Interviewer: A phenylalanine sits in a loop at this site, with antibody side chains gathered around it. What are the two proteins?

Designer: The target is 3-oxoacyl-ACP synthase from Bacillus, possibly just one domain, and the binder is an antibody Fv. Every structure here is computed, and each change in binding is a model's judgement of the interface, not a measurement.

Interviewer: The target sequence is: MIQEQTKIPRPILTQDAKERIENKLLISYLGEEEVLLTYYKDGYLYKNYITVADINPLNKTITCTDVVFHNQRMFKFGDVVEVE

The starting design is: VH: EVQLQESGPSLVKPSQTLSLTCSVTGDSVTKDAWSWIRKFPGNKLEYMGYILKGGRTDYHPSLKSRISITRDTSKNQYYLQLNSVTTEDTATYYCARLKEIYWGQGTSVTVSS VL: DIVLTQSPATLSVTPGDSVSLSCRASQSIENYLHWYQQKSHESPRLLIKYATELASGIPSRFSGSGSGTDFTLSINSVETEDFGMYFCQQVQDDPATFGGGTKLEIK

Computed backbone of the complex, before any changes:
Amino acid sequence: MIQEQTKIPRPILTQDAKERIENKLLISYLGEEEVLLTYYKDGYLYKNYITVADINPLNKTITCTDVVFHNQRMFKFGDVVEVE
Amino acid sequence: EVQLQESGPSLVKPSQTLSLTCSVTGDSVTKDAWSWIRKFPGNKLEYMGYILKGGRTDYHPSLKSRISITRDTSKNQYYLQLNSVTTEDTATYYCARLKEIYWGQGTSVTVSS
Amino acid sequence: DIVLTQSPATLSVTPGDSVSLSCRASQSIENYLHWYQQKSHESPRLLIKYATELASGIPSRFSGSGSGTDFTLSINSVETEDFGMYFCQQVQDDPATFGGGTKLEIK
């Protein structure tokens, strides 16, 4: 039997954390640098290594290239918890 | 055509360091991400870690204290070092490219006294 | 880490049979699941990417379905070259993890 992991609430970020995340995403976009993205979705945190391919400030999204298969993925700014 | 070939010892004693080489042809070891994966007796696969195109490494948390993945661009090779091995490290070791996921043929390593 | 549970552990069939292999995840991985085949003395071969997309060069008798936590690999009319191990892999959460495998063997 698989034990399902417990959901957590969406993390609350300080303004300093938000600004740090935005700066790191911009650096990844401009420099094509691989970063570890942590994001929240539906009760869980997930981590992926990505490069930022596009930033859409109107829709508040980023488009990223996955390290493993080079497929693109889209994330909302509000779901990003950490960039390392 | 990308090809990966593992090489190294087939027998390592407990407490020693396991050192493996992956020789890459058909692409540059600096143009993509390169990984090590192992298959235990009983067919369980474990993703050990990788080295990214920029040189950053990431390791499975269970191995982080004793694993190292490095590369030599002049030889177009990348390497696995696993310190302080035990019999639980007996496995077939594969090198693999993350993009389009190409696997080497695998090299069998037994840890035994 | 996200745990993937494959069932059955072994599936014995006659060529021509159609089969389904199960992979279940400990939390949602959306469609971020790949399927591999590994024959004896060979390296793993990618069959299905992102739960449903047939990889290049893979025969159409292979198909994948499912999303979230429950995934199925189907083989329509098993051929003799299909016997071997089948693994699922999740790629939503680092580190990527593998299921324990299903052995497809001749009855």

Numbering runs sequentially along each chain, with HC and LC marking the antibody's heavy and light chains. What happens with HC leucine 98 to isoleucine and LC aspartate 94 to serine?

Designer: Computed binding goes down. HC Ile98, in the third heavy loop, keeps target Val68 and adds Phe69. LC Ser94 preserves a backbone bond to target Lys47 but stops resting against it and Tyr49. LC Tyr50 also loses target Asn71. Neither mutation can be singled out.

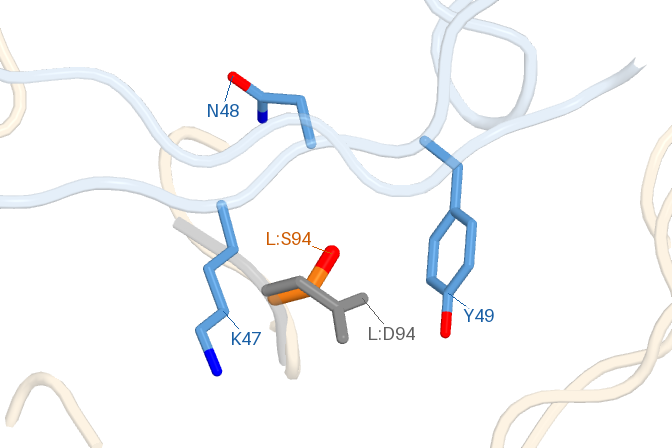
LC aspartate 94 to serine beside target Lys47, Asn48 and Tyr49, with the old side chain gray, the new one orange and the target blue. These views use one predicted model apiece and draw its polar contacts as dashes; some don't hold up in repeat predictions, and the text doesn't count them.

Interviewer: What about HC leucine 52 to tyrosine with LC serine 28 to isoleucine?

Designer: The modelled interaction gets much weaker. HC Tyr52, in the second heavy loop, trades target Tyr49 for Val67, and HC Arg56 loses its bond to the backbone of target Glu84. The ring may be too bulky here. LC Ile28 keeps its backbone bond to target Tyr46 and adds contact with Tyr44.

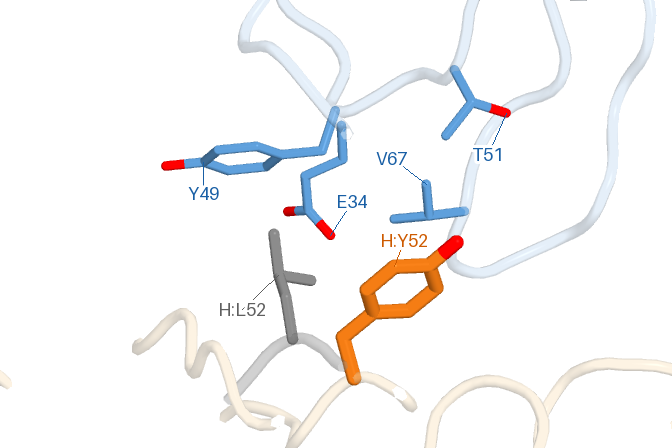
HC leucine 52 to tyrosine among target Glu34, Tyr49, Thr51 and Val67.

Interviewer: And HC arginine 56 to glycine with HC lysine 99 to arginine?

Designer: That candidate is far less likely to bind, by the model. Glycine has no side chain to lie against target Tyr49 or reach Glu84. HC Arg99 hydrogen-bonds to target His70, but the backbone bond to Val68 disappears.

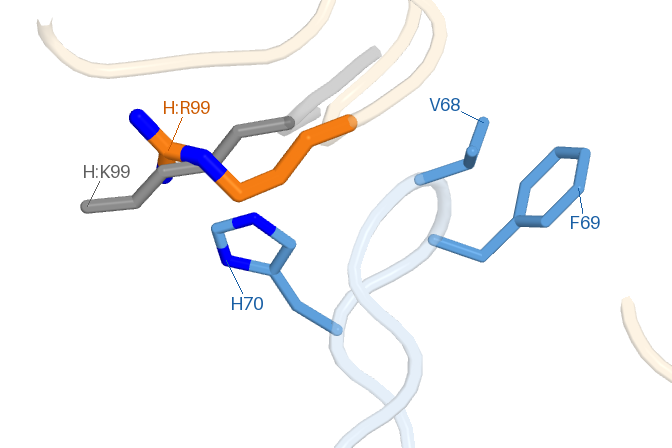
HC lysine 99 to arginine near target Val68, Phe69 and His70.

Interviewer: Suppose we take HC arginine 56 to asparagine and LC glutamine 27 to valine.

Designer: Computed binding falls sharply. HC Asn56 makes no lasting contact, while LC Val27 keeps target Tyr44 and adds Gln5. Both replacements of HC Arg56 accompany large drops, suggesting that its long reach matters.

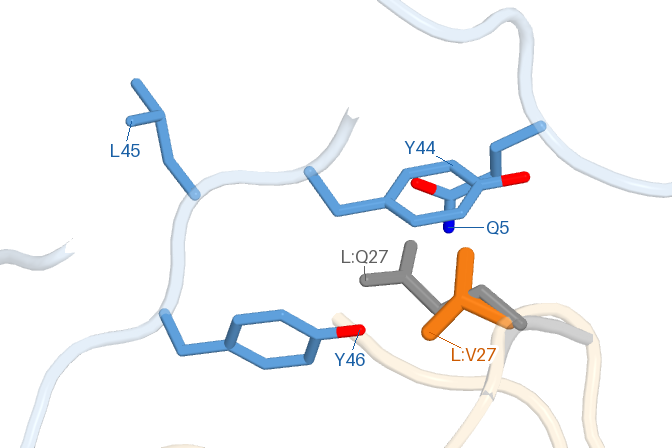
LC glutamine 27 to valine beside target Gln5, Tyr44, Leu45 and Tyr46.

Interviewer: How do LC glutamine 27 to leucine and LC histidine 34 to lysine fare?

Designer: The modelled interaction weakens. In the first light loop, Leu27 touches target Tyr46 as well as Tyr44, but LC Ser26 loses its backbone bond to target Gln5. LC Lys34 gives up target Phe69, where histidine's flat ring probably fits better than a flexible, charged chain.

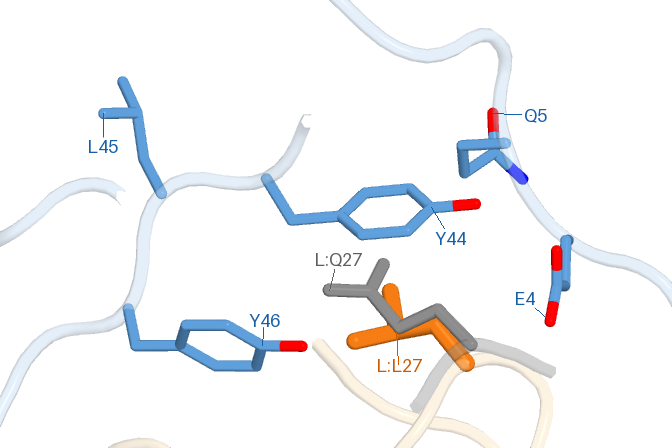
LC glutamine 27 to leucine with target Glu4, Gln5, Tyr44, Leu45 and Tyr46.

Interviewer: What of LC glutamine 27 to threonine plus LC serine 28 to tyrosine?

Designer: Binding is less likely, by the model. LC Thr27 keeps target Tyr44 and adds Gln5, and LC Tyr28 retains the backbone bond to target Tyr46. The contacts don't explain the decline.

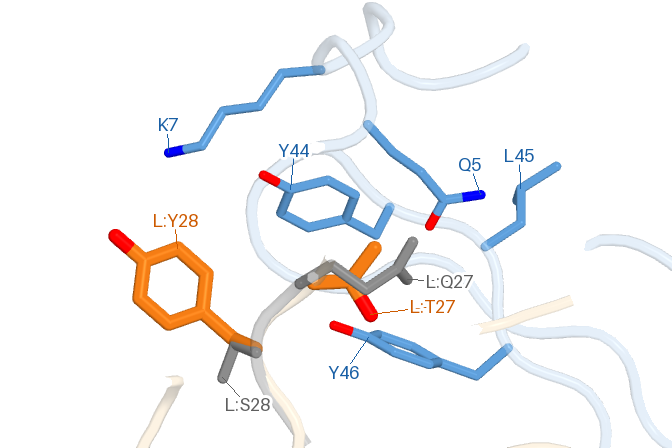
LC glutamine 27 to threonine and serine 28 to tyrosine near target Gln5, Lys7, Tyr44, Leu45 and Tyr46.

Interviewer: And HC lysine 53 to tyrosine with HC leucine 98 to tryptophan?

Designer: Computed binding drops steeply. Originally, the backbone of HC Lys53 bonds to target Glu34, and HC Leu98 touches target Val68. Now the model cannot place the antibody reliably, so crowding by the larger rings is only a guess.

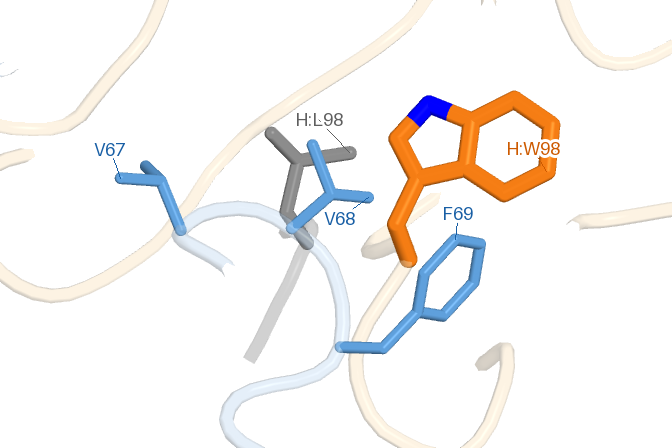
HC leucine 98 to tryptophan with target Val67, Val68 and Phe69.

Interviewer: Take HC tyrosine 50 to arginine and LC serine 28 to threonine.

Designer: The modelled interaction becomes far weaker. HC Arg50 touches target Val68 instead of Tyr49, and HC Asp58 loses its hydrogen bond to that tyrosine. The new charge may disturb this aromatic patch. LC Thr28 keeps the bond to target Tyr46 and adds Tyr44.

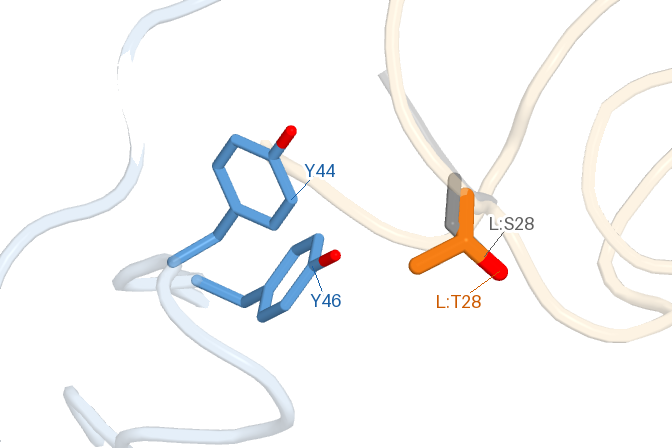
LC serine 28 to threonine beside target Tyr44 and Tyr46.

Interviewer: What comes of HC lysine 53 to arginine and LC aspartate 94 to threonine?

Designer: Computed binding goes up, and this becomes the working design. HC Arg53 keeps its backbone bond and adds a salt bridge to target Glu34. LC Thr94, like serine earlier, sheds the snug contact with target Lys47 and Tyr49, but its hydroxyl adds a bond to the Lys47 backbone. Either mutation could be responsible.

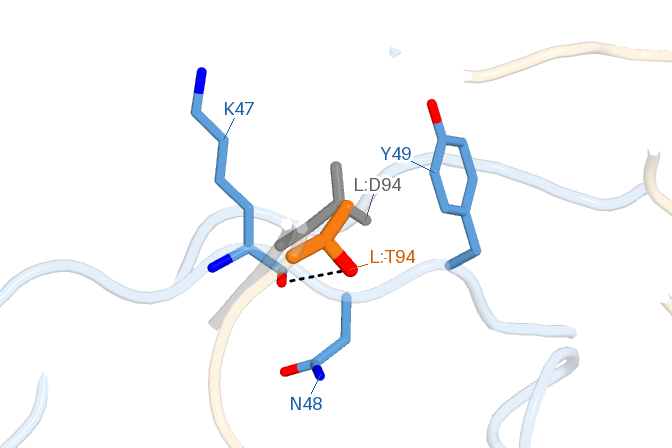
LC aspartate 94 to threonine beside target Lys47, Asn48 and Tyr49.

Interviewer: From there, what about HC isoleucine 101 to phenylalanine and LC glutamine 92 to glutamate?

Designer: It is more likely to bind, by the model, so both mutations join the working design. HC Phe101 meets target Phe69, which the isoleucine no longer reliably touches. LC Glu92, in the third light loop, keeps target Tyr39 and Tyr46, loses a backbone bond to Asn48, and forms salt bridges with Lys41 and Arg73. An acid plausibly suits that positive patch, though the credit can't be divided.

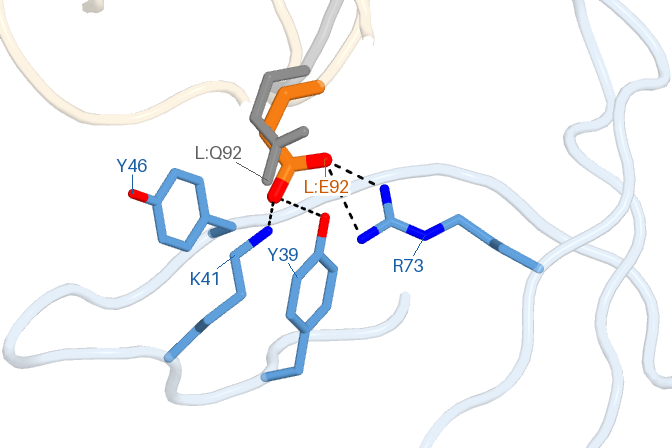
LC glutamine 92 to glutamate among target Tyr39, Lys41, Tyr46 and Arg73.

Interviewer: And HC leucine 52 to phenylalanine with LC aspartate 93 to tryptophan?

Designer: The modelled interaction weakens greatly. HC Phe52 loses target Tyr49, and the backbone bonds from HC Arg53 and Gly54 to target Glu34 vanish. LC Trp93 still lies against target Tyr46 but drops aspartate's hydrogen bond to the Lys47 backbone.

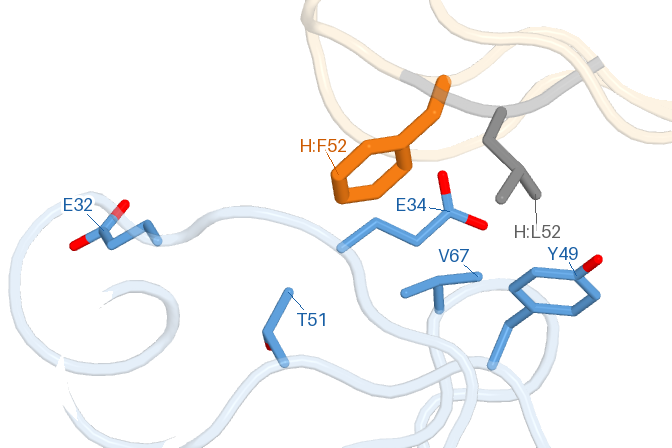
HC leucine 52 to phenylalanine near target Glu32, Glu34, Tyr49, Thr51 and Val67.

Interviewer: What if HC leucine 52 to phenylalanine comes with HC alanine 33 to valine?

Designer: Computed binding declines. HC Val33 contacts target Val67 instead of Val68. HC Phe52 keeps leucine's partners this time, yet the backbone bonds to target Glu34 go again. Perhaps a ring here unsettles the loop.

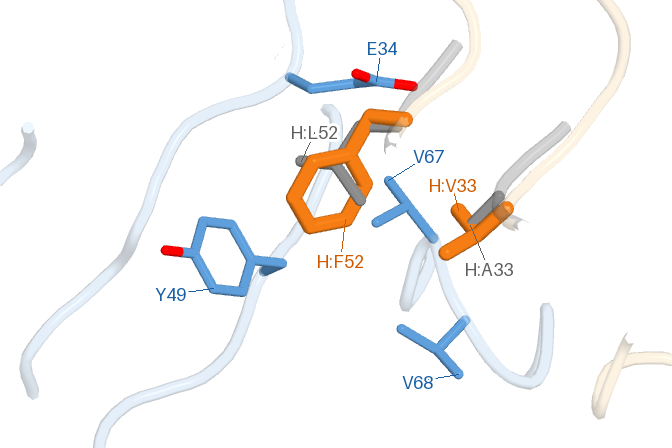
HC leucine 52 to phenylalanine and alanine 33 to valine with target Glu34, Tyr49, Val67 and Val68.

Interviewer: How about LC valine 91 to threonine and LC aspartate 93 to serine?

Designer: Computed binding stays about level, and the working design stands. LC Thr91 still touches target Phe69, although HC Phe101 no longer does. LC Ser93 keeps both target Tyr46 and the bond to the Lys47 backbone, so a negative charge seems dispensable there.

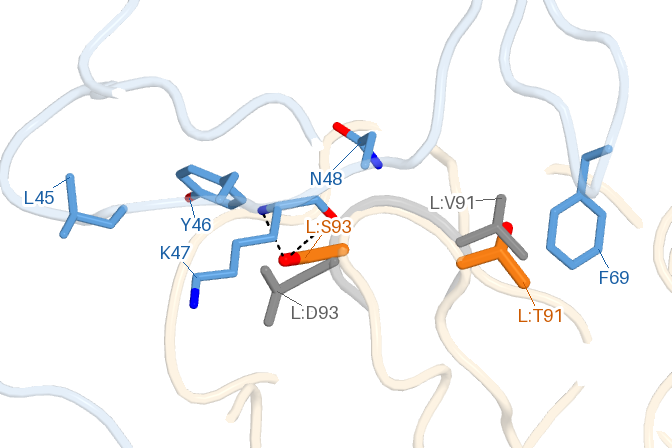
LC aspartate 93 to serine and valine 91 to threonine near target Leu45, Tyr46, Lys47, Asn48 and Phe69.

Interviewer: And LC tyrosine 50 to aspartate with LC aspartate 93 to leucine?

Designer: By the model, binding becomes much less likely. LC Asp50 still hydrogen-bonds to target Asn71 but has no ring to rest against it. LC Leu93, like tryptophan, loses the bond to target Lys47, which suggests that position needs a small polar group. The HC backbone bonds to target Glu34 also disappear.

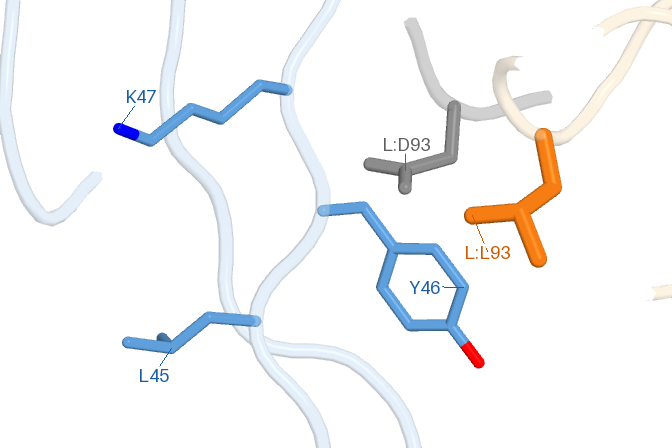
LC aspartate 93 to leucine beside target Leu45, Tyr46 and Lys47.

Interviewer: What happens with HC leucine 98 to aspartate and LC histidine 34 to glycine?

Designer: The modelled interaction gets weaker. HC Asp98 still touches target Val68 and Phe69, but a charge probably suits those greasy neighbours poorly. LC Gly34 and HC Phe101 both lose Phe69.

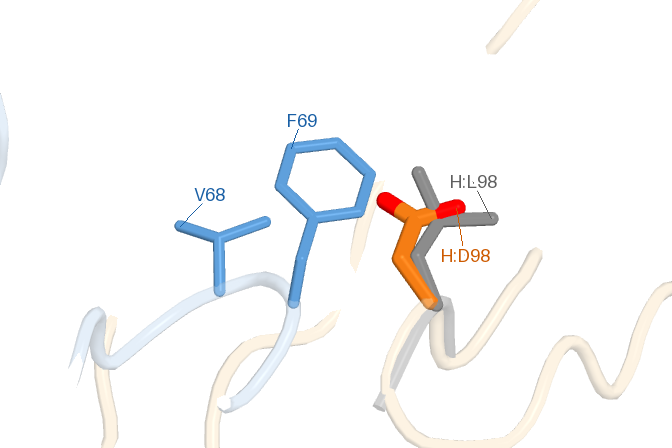
HC leucine 98 to aspartate beside target Val68 and Phe69.

Interviewer: Which design comes out best overall?

Designer: The one carrying HC Arg53 and Phe101 with LC Glu92 and Thr94. It is more likely to bind than the start, by the model, and its interface is confidently predicted.

Its sequence is: VH: EVQLQESGPSLVKPSQTLSLTCSVTGDSVTKDAWSWIRKFPGNKLEYMGYILRGGRTDYHPSLKSRISITRDTSKNQYYLQLNSVTTEDTATYYCARLKEFYWGQGTSVTVSS VL: DIVLTQSPATLSVTPGDSVSLSCRASQSIENYLHWYQQKSHESPRLLIKYATELASGIPSRFSGSGSGTDFTLSINSVETEDFGMYFCQQVEDTPATFGGGTKLEIK

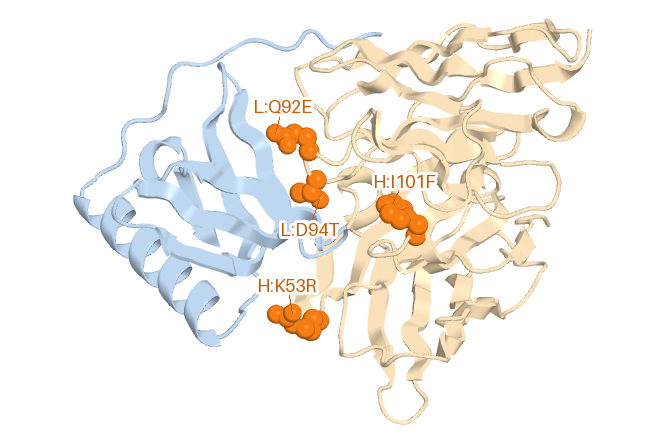
The final complex, with the target pale blue, the binder pale orange and the side chains that differ from the start as orange spheres.

Interviewer: So what does this target want from a binder?

Designer: Around target Val68 and Phe69, the predictions favor uncharged side chains: HC Leu98 and Phe101, and LC His34 and Val91. Near target Tyr49 and Glu34, they favor keeping HC Tyr50, Leu52, Asp58 and the long Arg56, with arginine at HC 53. They favor an acid at LC 92 facing target Lys41 and Arg73, small hydrogen-bonding side chains at LC 93 and 94 along the target Lys47 backbone, and LC Tyr50 against target Asn71.

Since the mutations come in pairs, these preferences are inferences. The predictions argue against rings at HC 52, short side chains at HC 56, charge or great bulk at HC 98, and hydrophobic side chains at LC 93.